The target was a bacterial four helix bundle protein.

Target sequence: MQYFDHEKLDVYRVAIAWVILSEKIVLQLPRGRAYLVDQLQRACTSIPFNIAEGAGEFAQHEKNRFYRMAKRSTTECASILDVCYQLQMLDESMFQEGRQLLLRIVAMLTKLARKDRDTA

Starting binder: SLSPKEQRRAAMKAEFSVLFKKAKKNGDTELAEEFKDELEEYLDHGDEEAAQITIREIAFVVRATQ

Folding the sequences together gives this model.
Amino acid sequence: MQYFDHEKLDVYRVAIAWVILSEKIVLQLPRGRAYLVDQLQRACTSIPFNIAEGAGEFAQHEKNRFYRMAKRSTTECASILDVCYQLQMLDESMFQEGRQLLLRIVAMLTKLARKDRDTA
Amino acid sequence: SLSPKEQRRAAMKAEFSVLFKKAKKNGDTELAEEFKDELEEYLDHGDEEAAQITIREIAFVVRATQ
């Protein structure tokens, strides 16, 4: 079976794991917080979508544009997670698990953006 | 005297420097160096928005690895 370029990336698999966890987080959020739910759902899915777009590009500078967009969405997710935790909507275990997935994503995307060494 | 643009650039570099040292203390030296290269590139091109994003990213890394 042939795979798309993004399916071979560890960061894409971690981004999907984050989306799965974010669905569990949404189920914990109290009623009346639809705005936070909407923001989280949009930001979390933006991460793997932009990774897939970047993986499919041939030029490294175009890949980096999409990876930068994915990194921006990742820090947005981290901020939303912070808000949920500080408002006592999210337990410590789930907060730390989400935080660690987002950290891994940022680190991997930053390394992928550095594969521009042929242009040095 | 420094122009407003030069003042903003200096402030961003100062903020980054604090976060850079913290990231290295936490063991994230390679990643911190990658953020430094990104920041310098964005500042050299006058892309202040991207530079601020880079600062937010290393700030998140520092907080997540403390």
């Amino acid at each position: 079976m042939q795979y798309f370029d993004h399916e071979k990336l560890d960061v894409y698999r971690v981004a999907i794991a984050w989306v799965i966890l974010s669905e569990k987080i949404v189920l914990q959020l109290p009623r009346g917080r639809a705005y936070l739910v909407d923001q989280l759902q949009r930001a979390c899915t933006s991460i793997p979508f932009n990774i897939a777009e970047g993986a499919g590009e041939f030029a490294q500078h175009e890949k980096n544009r999409f990876y930068r967009m994915a990194k921006r969405s990742t820090t947005e997710c981290a901020s939303i997670l912070d808000v949920c935790y500080q408002l006592q909507m999210l337990d410590e275990s789930m907060f730390q698990e989400g935080r660690q997935l987002l950290l891994r994503i940022v680190a991997m995307l930053t390394k992928l953006a550095r594969k521009d060494r042929d242009t040095a | 005297s420094l122009s407003p643009k030069e003042q903003r650039r200096a402030a961003m570099k100062a903020e980054f420097s604090v976060l850079f040292k913290k990231a290295k203390k936490n063991g994230d030296t390679e990643l911190a160096e990658e953020f430094k290269d990104e920041l310098e590139e964005y500042l050299d091109h006058g892309d202040e928005e991207a530079a601020q994003i880079t600062i937010r990213e290393i700030a998140f890394v520092v907080r997540a690895t403390q």

All structures and effects on binding described here were predicted by computation rather than measured.

Carrying F60->Y, the binder was predicted to be far weaker than the starting design, which remained the reference. In the binder's third helix, F60 had rested against a hydrophobic patch formed by target A78, L102, L103 and V106. Tyrosine adds only a hydroxyl, yet the variant could not be placed reliably, suggesting that the patch had no room for an added polar group.

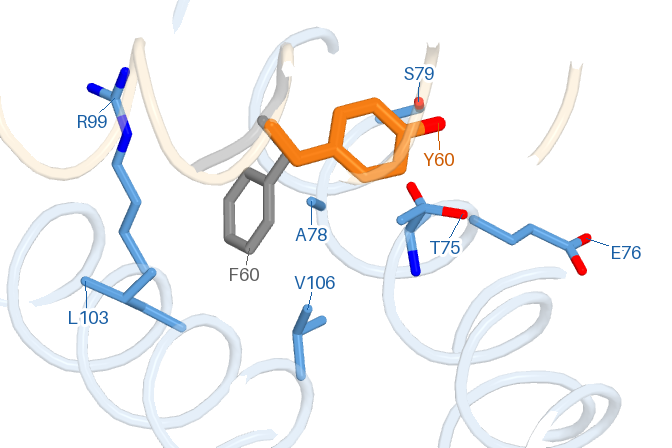
F60->Y laid onto the earlier pose, with the old side chain gray, the new one orange, and target residues including A78, L103 and V106 blue. In every panel, a dashed line is a polar contact in that particular model; the text follows the consensus of the predictions, so the two can differ.

With L31->D and F60->M together, the modelled association deteriorated sharply, and both were dropped. L31, in the binder's second helix, had lain against target A107 and T110. A charge there, or a flexible chain in place of the F60 ring, could have spoiled the packing, but no dependable pose emerged and the two effects could not be separated.

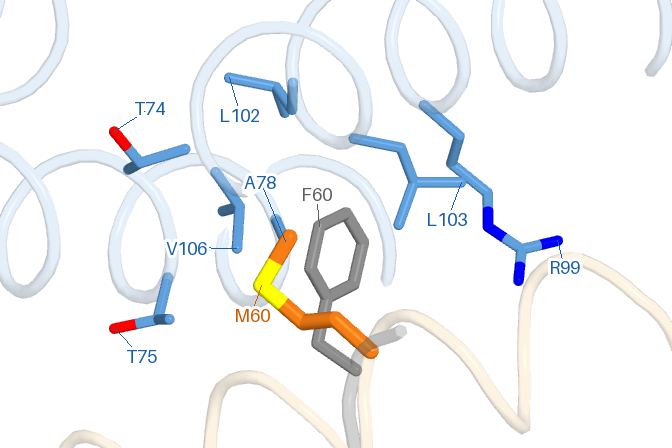
F60->M among target residues including A78, L102, L103 and V106.

In terms of predicted binding, E38->L with F60->E was a large step backward from the reference. The pair removed a second-helix acid that had formed a salt bridge with target K71 and offered a charge to the hydrophobic patch. Either might explain why the binder found no convincing position.

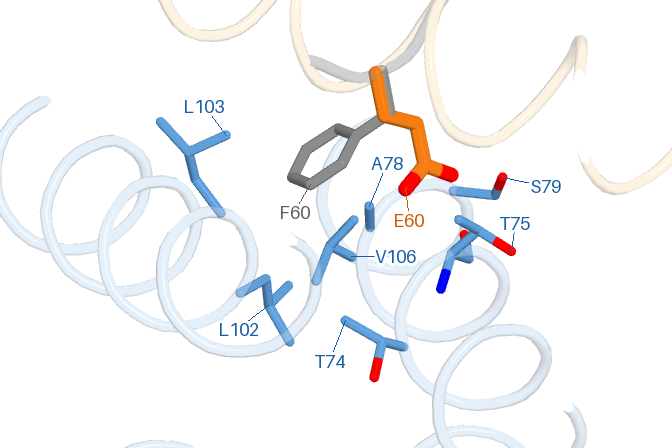
F60->E laid onto the earlier pose, near target A78, L102, L103 and V106.

Adding Y42->Q was expected to make binding weaker. Y42, in the binder's second helix, had only grazed target R68, yet with glutamine the placement of the binder became uncertain. So light a contact did not readily explain the loss.

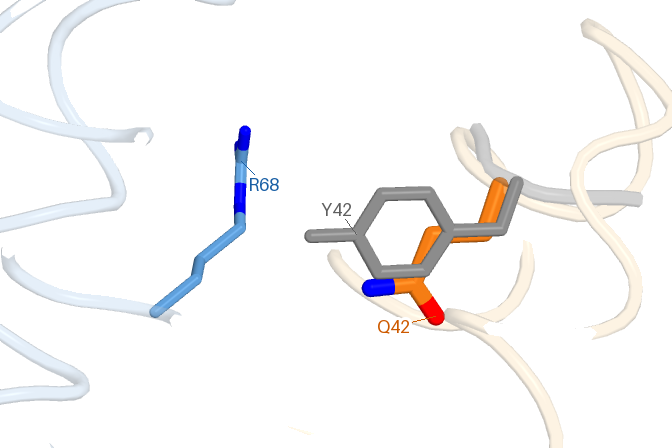
Y42->Q beside target R68.

Provided F35->L and E41->N were both present, the binder's computed hold tightened greatly, and this variant became the reference. Both positions lay in the second helix. Leucine sat against target T110 as phenylalanine had, while neither residue at position 41 made a lasting target contact. The contacts did not explain the gain, and neither substitution could be credited alone.

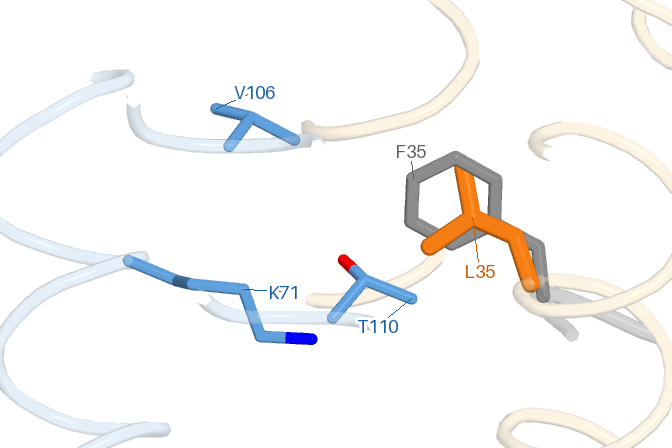
F35->L with target K71, V106 and T110.

The thing to know about A64->V was that it weakened the predicted interaction, so alanine stayed. Near the end of the binder's third helix, A64 had nestled against target R99 and L103 and made a backbone hydrogen bond to target Q100. Valine kept the packing but lost the bond, perhaps because its branched side chain hindered a close approach.

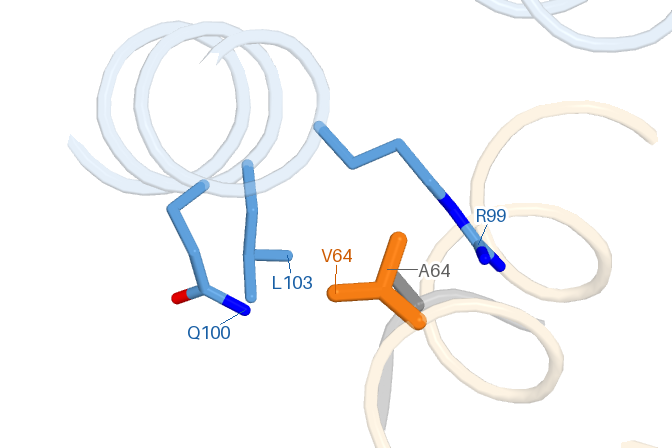
A64->V with target R99, Q100 and L103.

Carrying E49->Q, the binder was predicted to be about as strong as the reference, which was retained. The third-helix glutamate had only brushed target R72, and glutamine found no regular partner. The charge at this position appeared to contribute little.

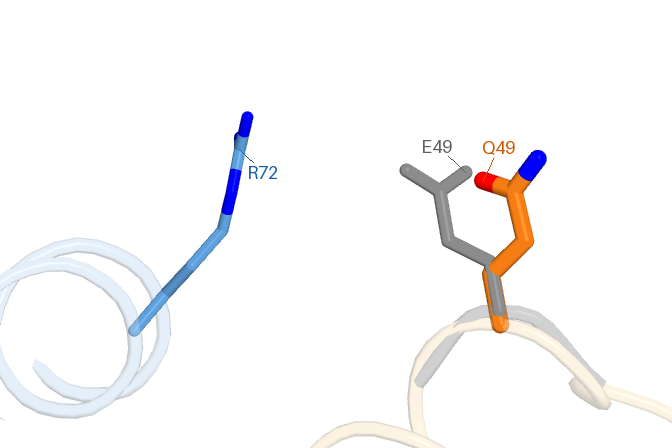
E49->Q beside target R72.

With A50->G, the modelled association improved, and the variant became the reference. Alanine in the third helix had leaned on target R68, which glycine scarcely reached. Elsewhere, binder E49 gained a salt bridge with that arginine, and binder R56 settled against target T75. Removing the methyl group may have let the neighboring side chains fit better.

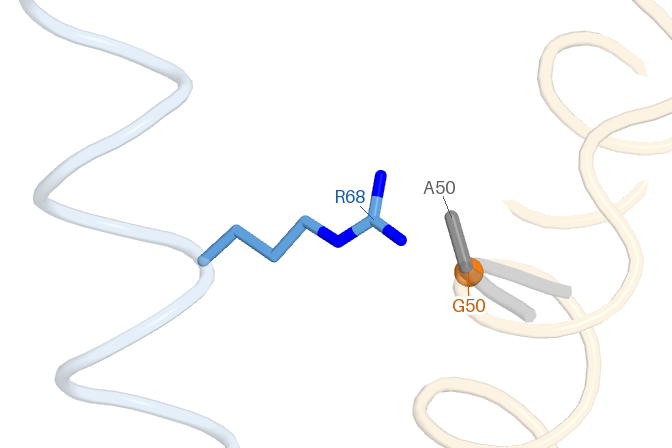
A50->G beside target R68.

In terms of computed binding, I53->R was a large step backward. The third-helix isoleucine had packed against target R68 and R72, and arginine brought a positive charge close to both. The binder shifted, and its Y42, D47 and E49 all lost their contacts with target R68. Repulsion between like charges was the likely cause.

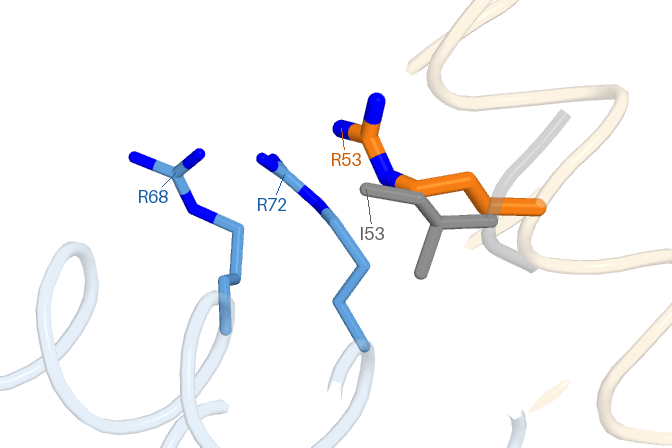
I53->R with target R68 and R72.

Adding Y42->Q to the current reference was expected to weaken binding, as it had in the starting design. Here the tyrosine lay against target R68, whereas glutamine made no persistent contact. Binder I53 gained packing with target K71, but binder E34 parted from target R114, and binder E49 from target R68. The ring may have steadied contacts beyond its own.

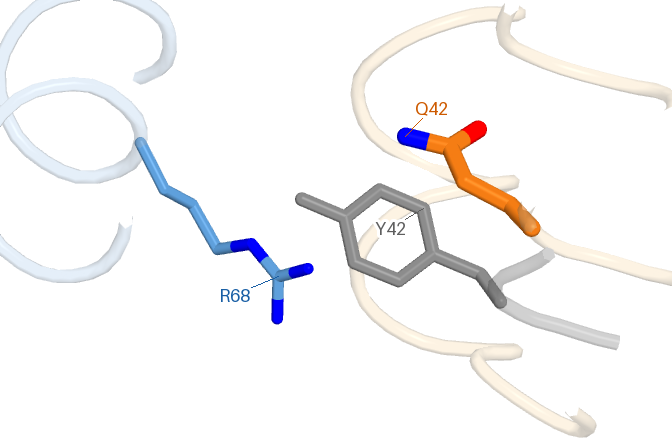
Y42->Q shown with target R68.

Once E34->Y was present, the binder's predicted hold loosened greatly. This second-helix glutamate had lain along target R114 and formed a salt bridge with it. The variant had no trustworthy pose, so the lost charge and the added bulk both remained plausible causes.

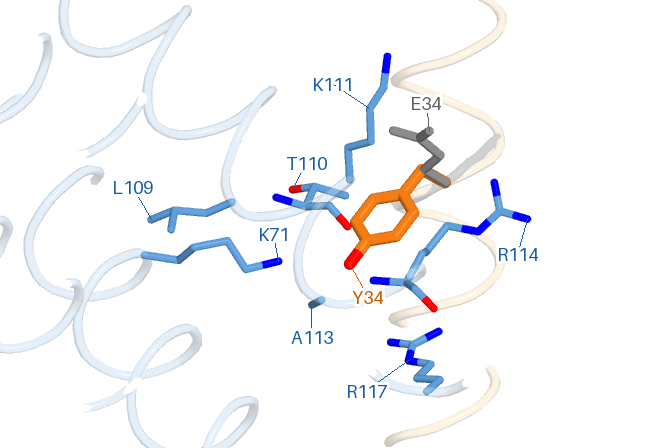
E34->Y laid onto the earlier pose, near target T110, K111 and R114.

The thing to know about E30->Q was that it left the modelled interaction essentially alone, and it was not carried forward. In the binder's second helix, a salt bridge with target K111 gave way to a glancing contact. That bridge seemed dispensable, as exposed ion pairs often are when water competes for both charges.

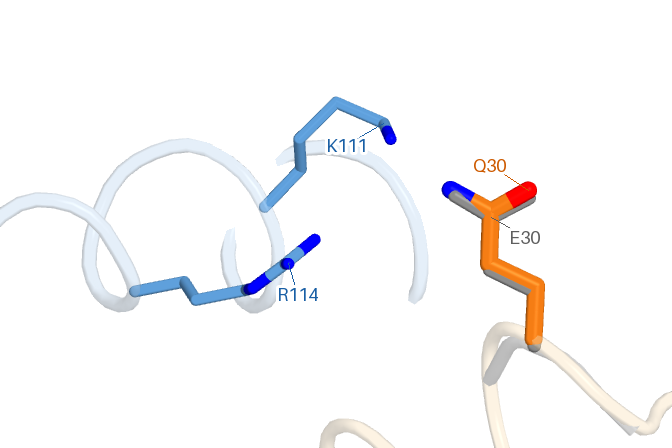
E30->Q with target K111 and R114.

Carrying I53->W, the binder was predicted to be little different from the reference, which kept its isoleucine. Tryptophan lay against target R72 and T75 instead of R68 and R72. Binder D47 and E49 lost their bridges to target R68, and binder R56 left target T75. The large ring's own packing may have offset those losses.

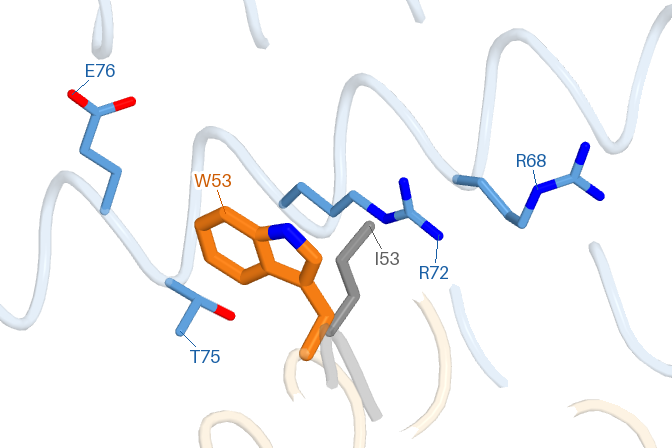
I53->W with target R68, R72, T75 and E76.

With Y42->L, the computed association deteriorated. Leucine still packed against target R68, but binder E34 lost its contacts with target R114, and binder E49 its bridge to target R68. Glutamine had brought the same losses, which suggested that the aromatic ring supplied something that neither a polar nor an aliphatic replacement could.

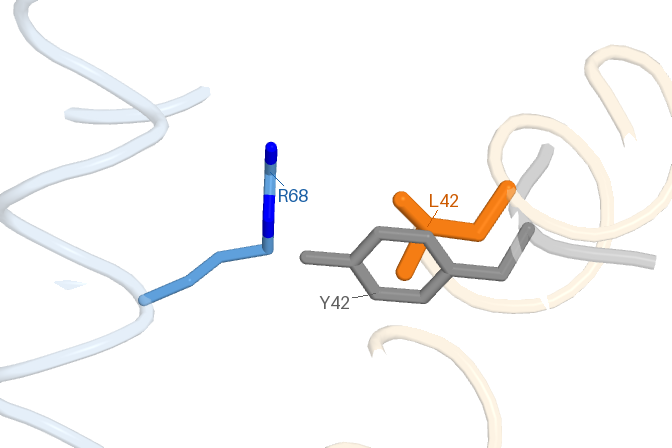
Y42->L beside target R68.

In terms of predicted binding, I53->D was an improvement, and the variant became the reference. Aspartate replaced nonpolar packing with salt bridges to target R68 and R72, although binder E49 lost its bridge to the former and binder R56 left target T75. Since arginine had done much worse here and tryptophan had changed little, charge appeared to matter more than size.

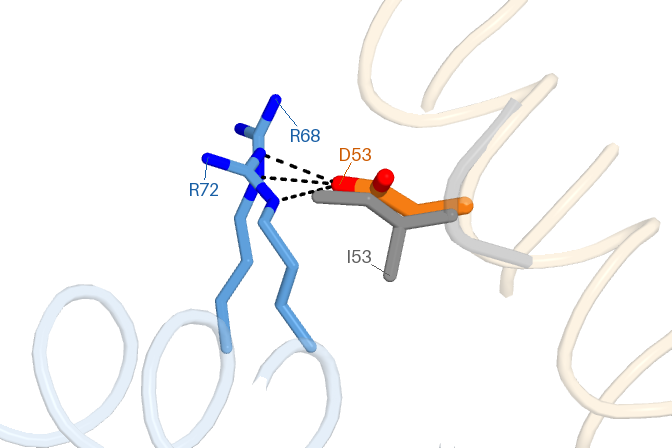
I53->D with target R68 and R72.

Adding L35->K was expected to make binding far weaker. Leucine, like phenylalanine before it, had rested on target T110, whereas lysine left the binder without a reliable placement. The position probably needed a nonpolar side chain, since shielding a charge from water is costly.

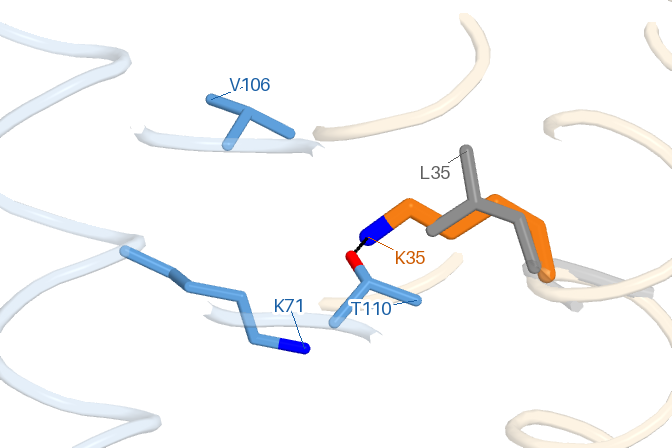
L35->K with target K71, V106 and T110.

Once E34->F was present, the binder's modelled hold loosened greatly. In this reference the glutamate had paired with target K111, and with phenylalanine no credible complex emerged. Aromatic rings with and without a hydroxyl had now fared badly, consistent with a preference for an acid beside this basic stretch of the target.

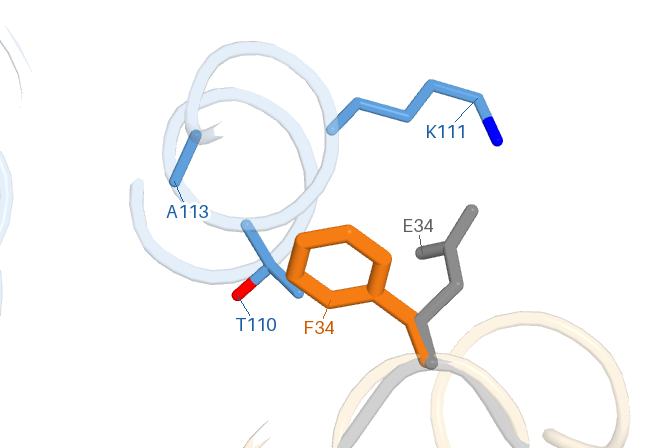
E34->F laid onto the earlier pose, near target T110, K111 and A113.

The thing to know about G50->Q was that it weakened the predicted interaction, so glycine stayed. Glutamine, like glycine, only skimmed target R68, but binder D47 and D53 both lost their salt bridges to that arginine. Taken with the result for alanine, this suggested that a side chain here hindered the arginine from reaching nearby acids.

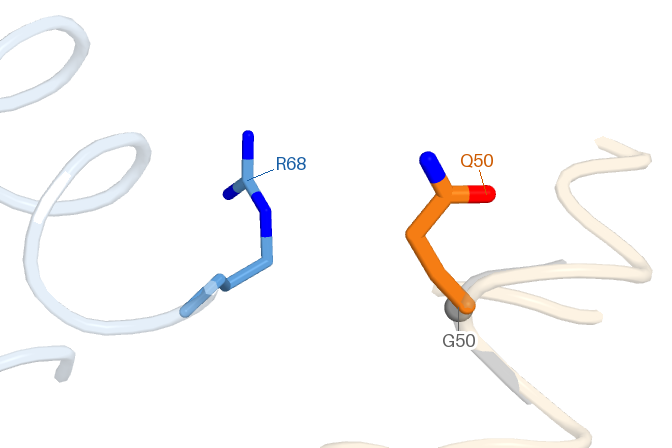
G50->Q beside target R68.

The best design overall carried F35->L, E41->N, A50->G and I53->D, and it was predicted to bind far better than the start.

Its sequence was: SLSPKEQRRAAMKAEFSVLFKKAKKNGDTELAEELKDELENYLDHGDEEGAQDTIREIAFVVRATQ

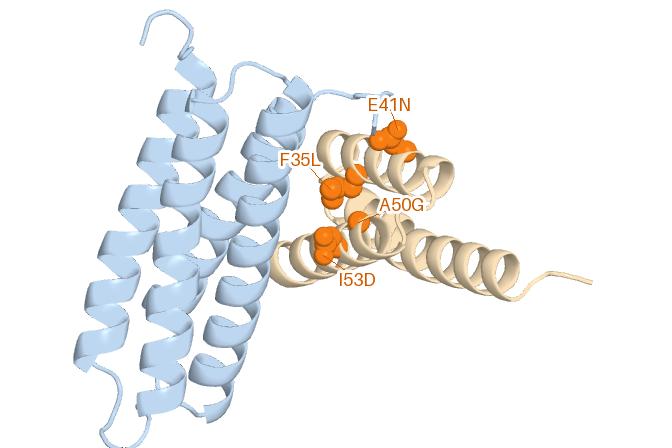
The whole final complex, with the target pale blue, the binder pale orange, and the side chains that differ from the start as orange spheres.

The predictions favored a binder that met the target's hydrophobic surface with nonpolar side chains and its basic residues with acids. On the nonpolar side, they favored phenylalanine at binder position 60, against target A78, L102, L103 and V106, and a small alanine at 64, beside target Q100 and L103. Leucine suited binder position 35, against target T110, although its gain was seen only together with E41->N. Binder L31 and V61 extended this packing, but L31 was never varied alone and V61 was never varied at all.

Around target R68 and R72, the predictions favored aspartate at binder position 53, glycine at 50 and tyrosine at 42. Near target K111 and R114, they favored keeping binder E34, whereas the charge of binder E30 mattered little, as did that of binder E49 when it was tested. The best design also joined binder E38 and E57 to target K71, binder D47 to target R68, and binder R63 to target D82, though no variant isolated the worth of those bridges.

The changes to avoid in the binder, by these predictions, were a positive charge at 53 or 35, an aromatic ring at 34, loss of the ring at 42, added bulk at 50 or 64, and even one extra hydroxyl at 60.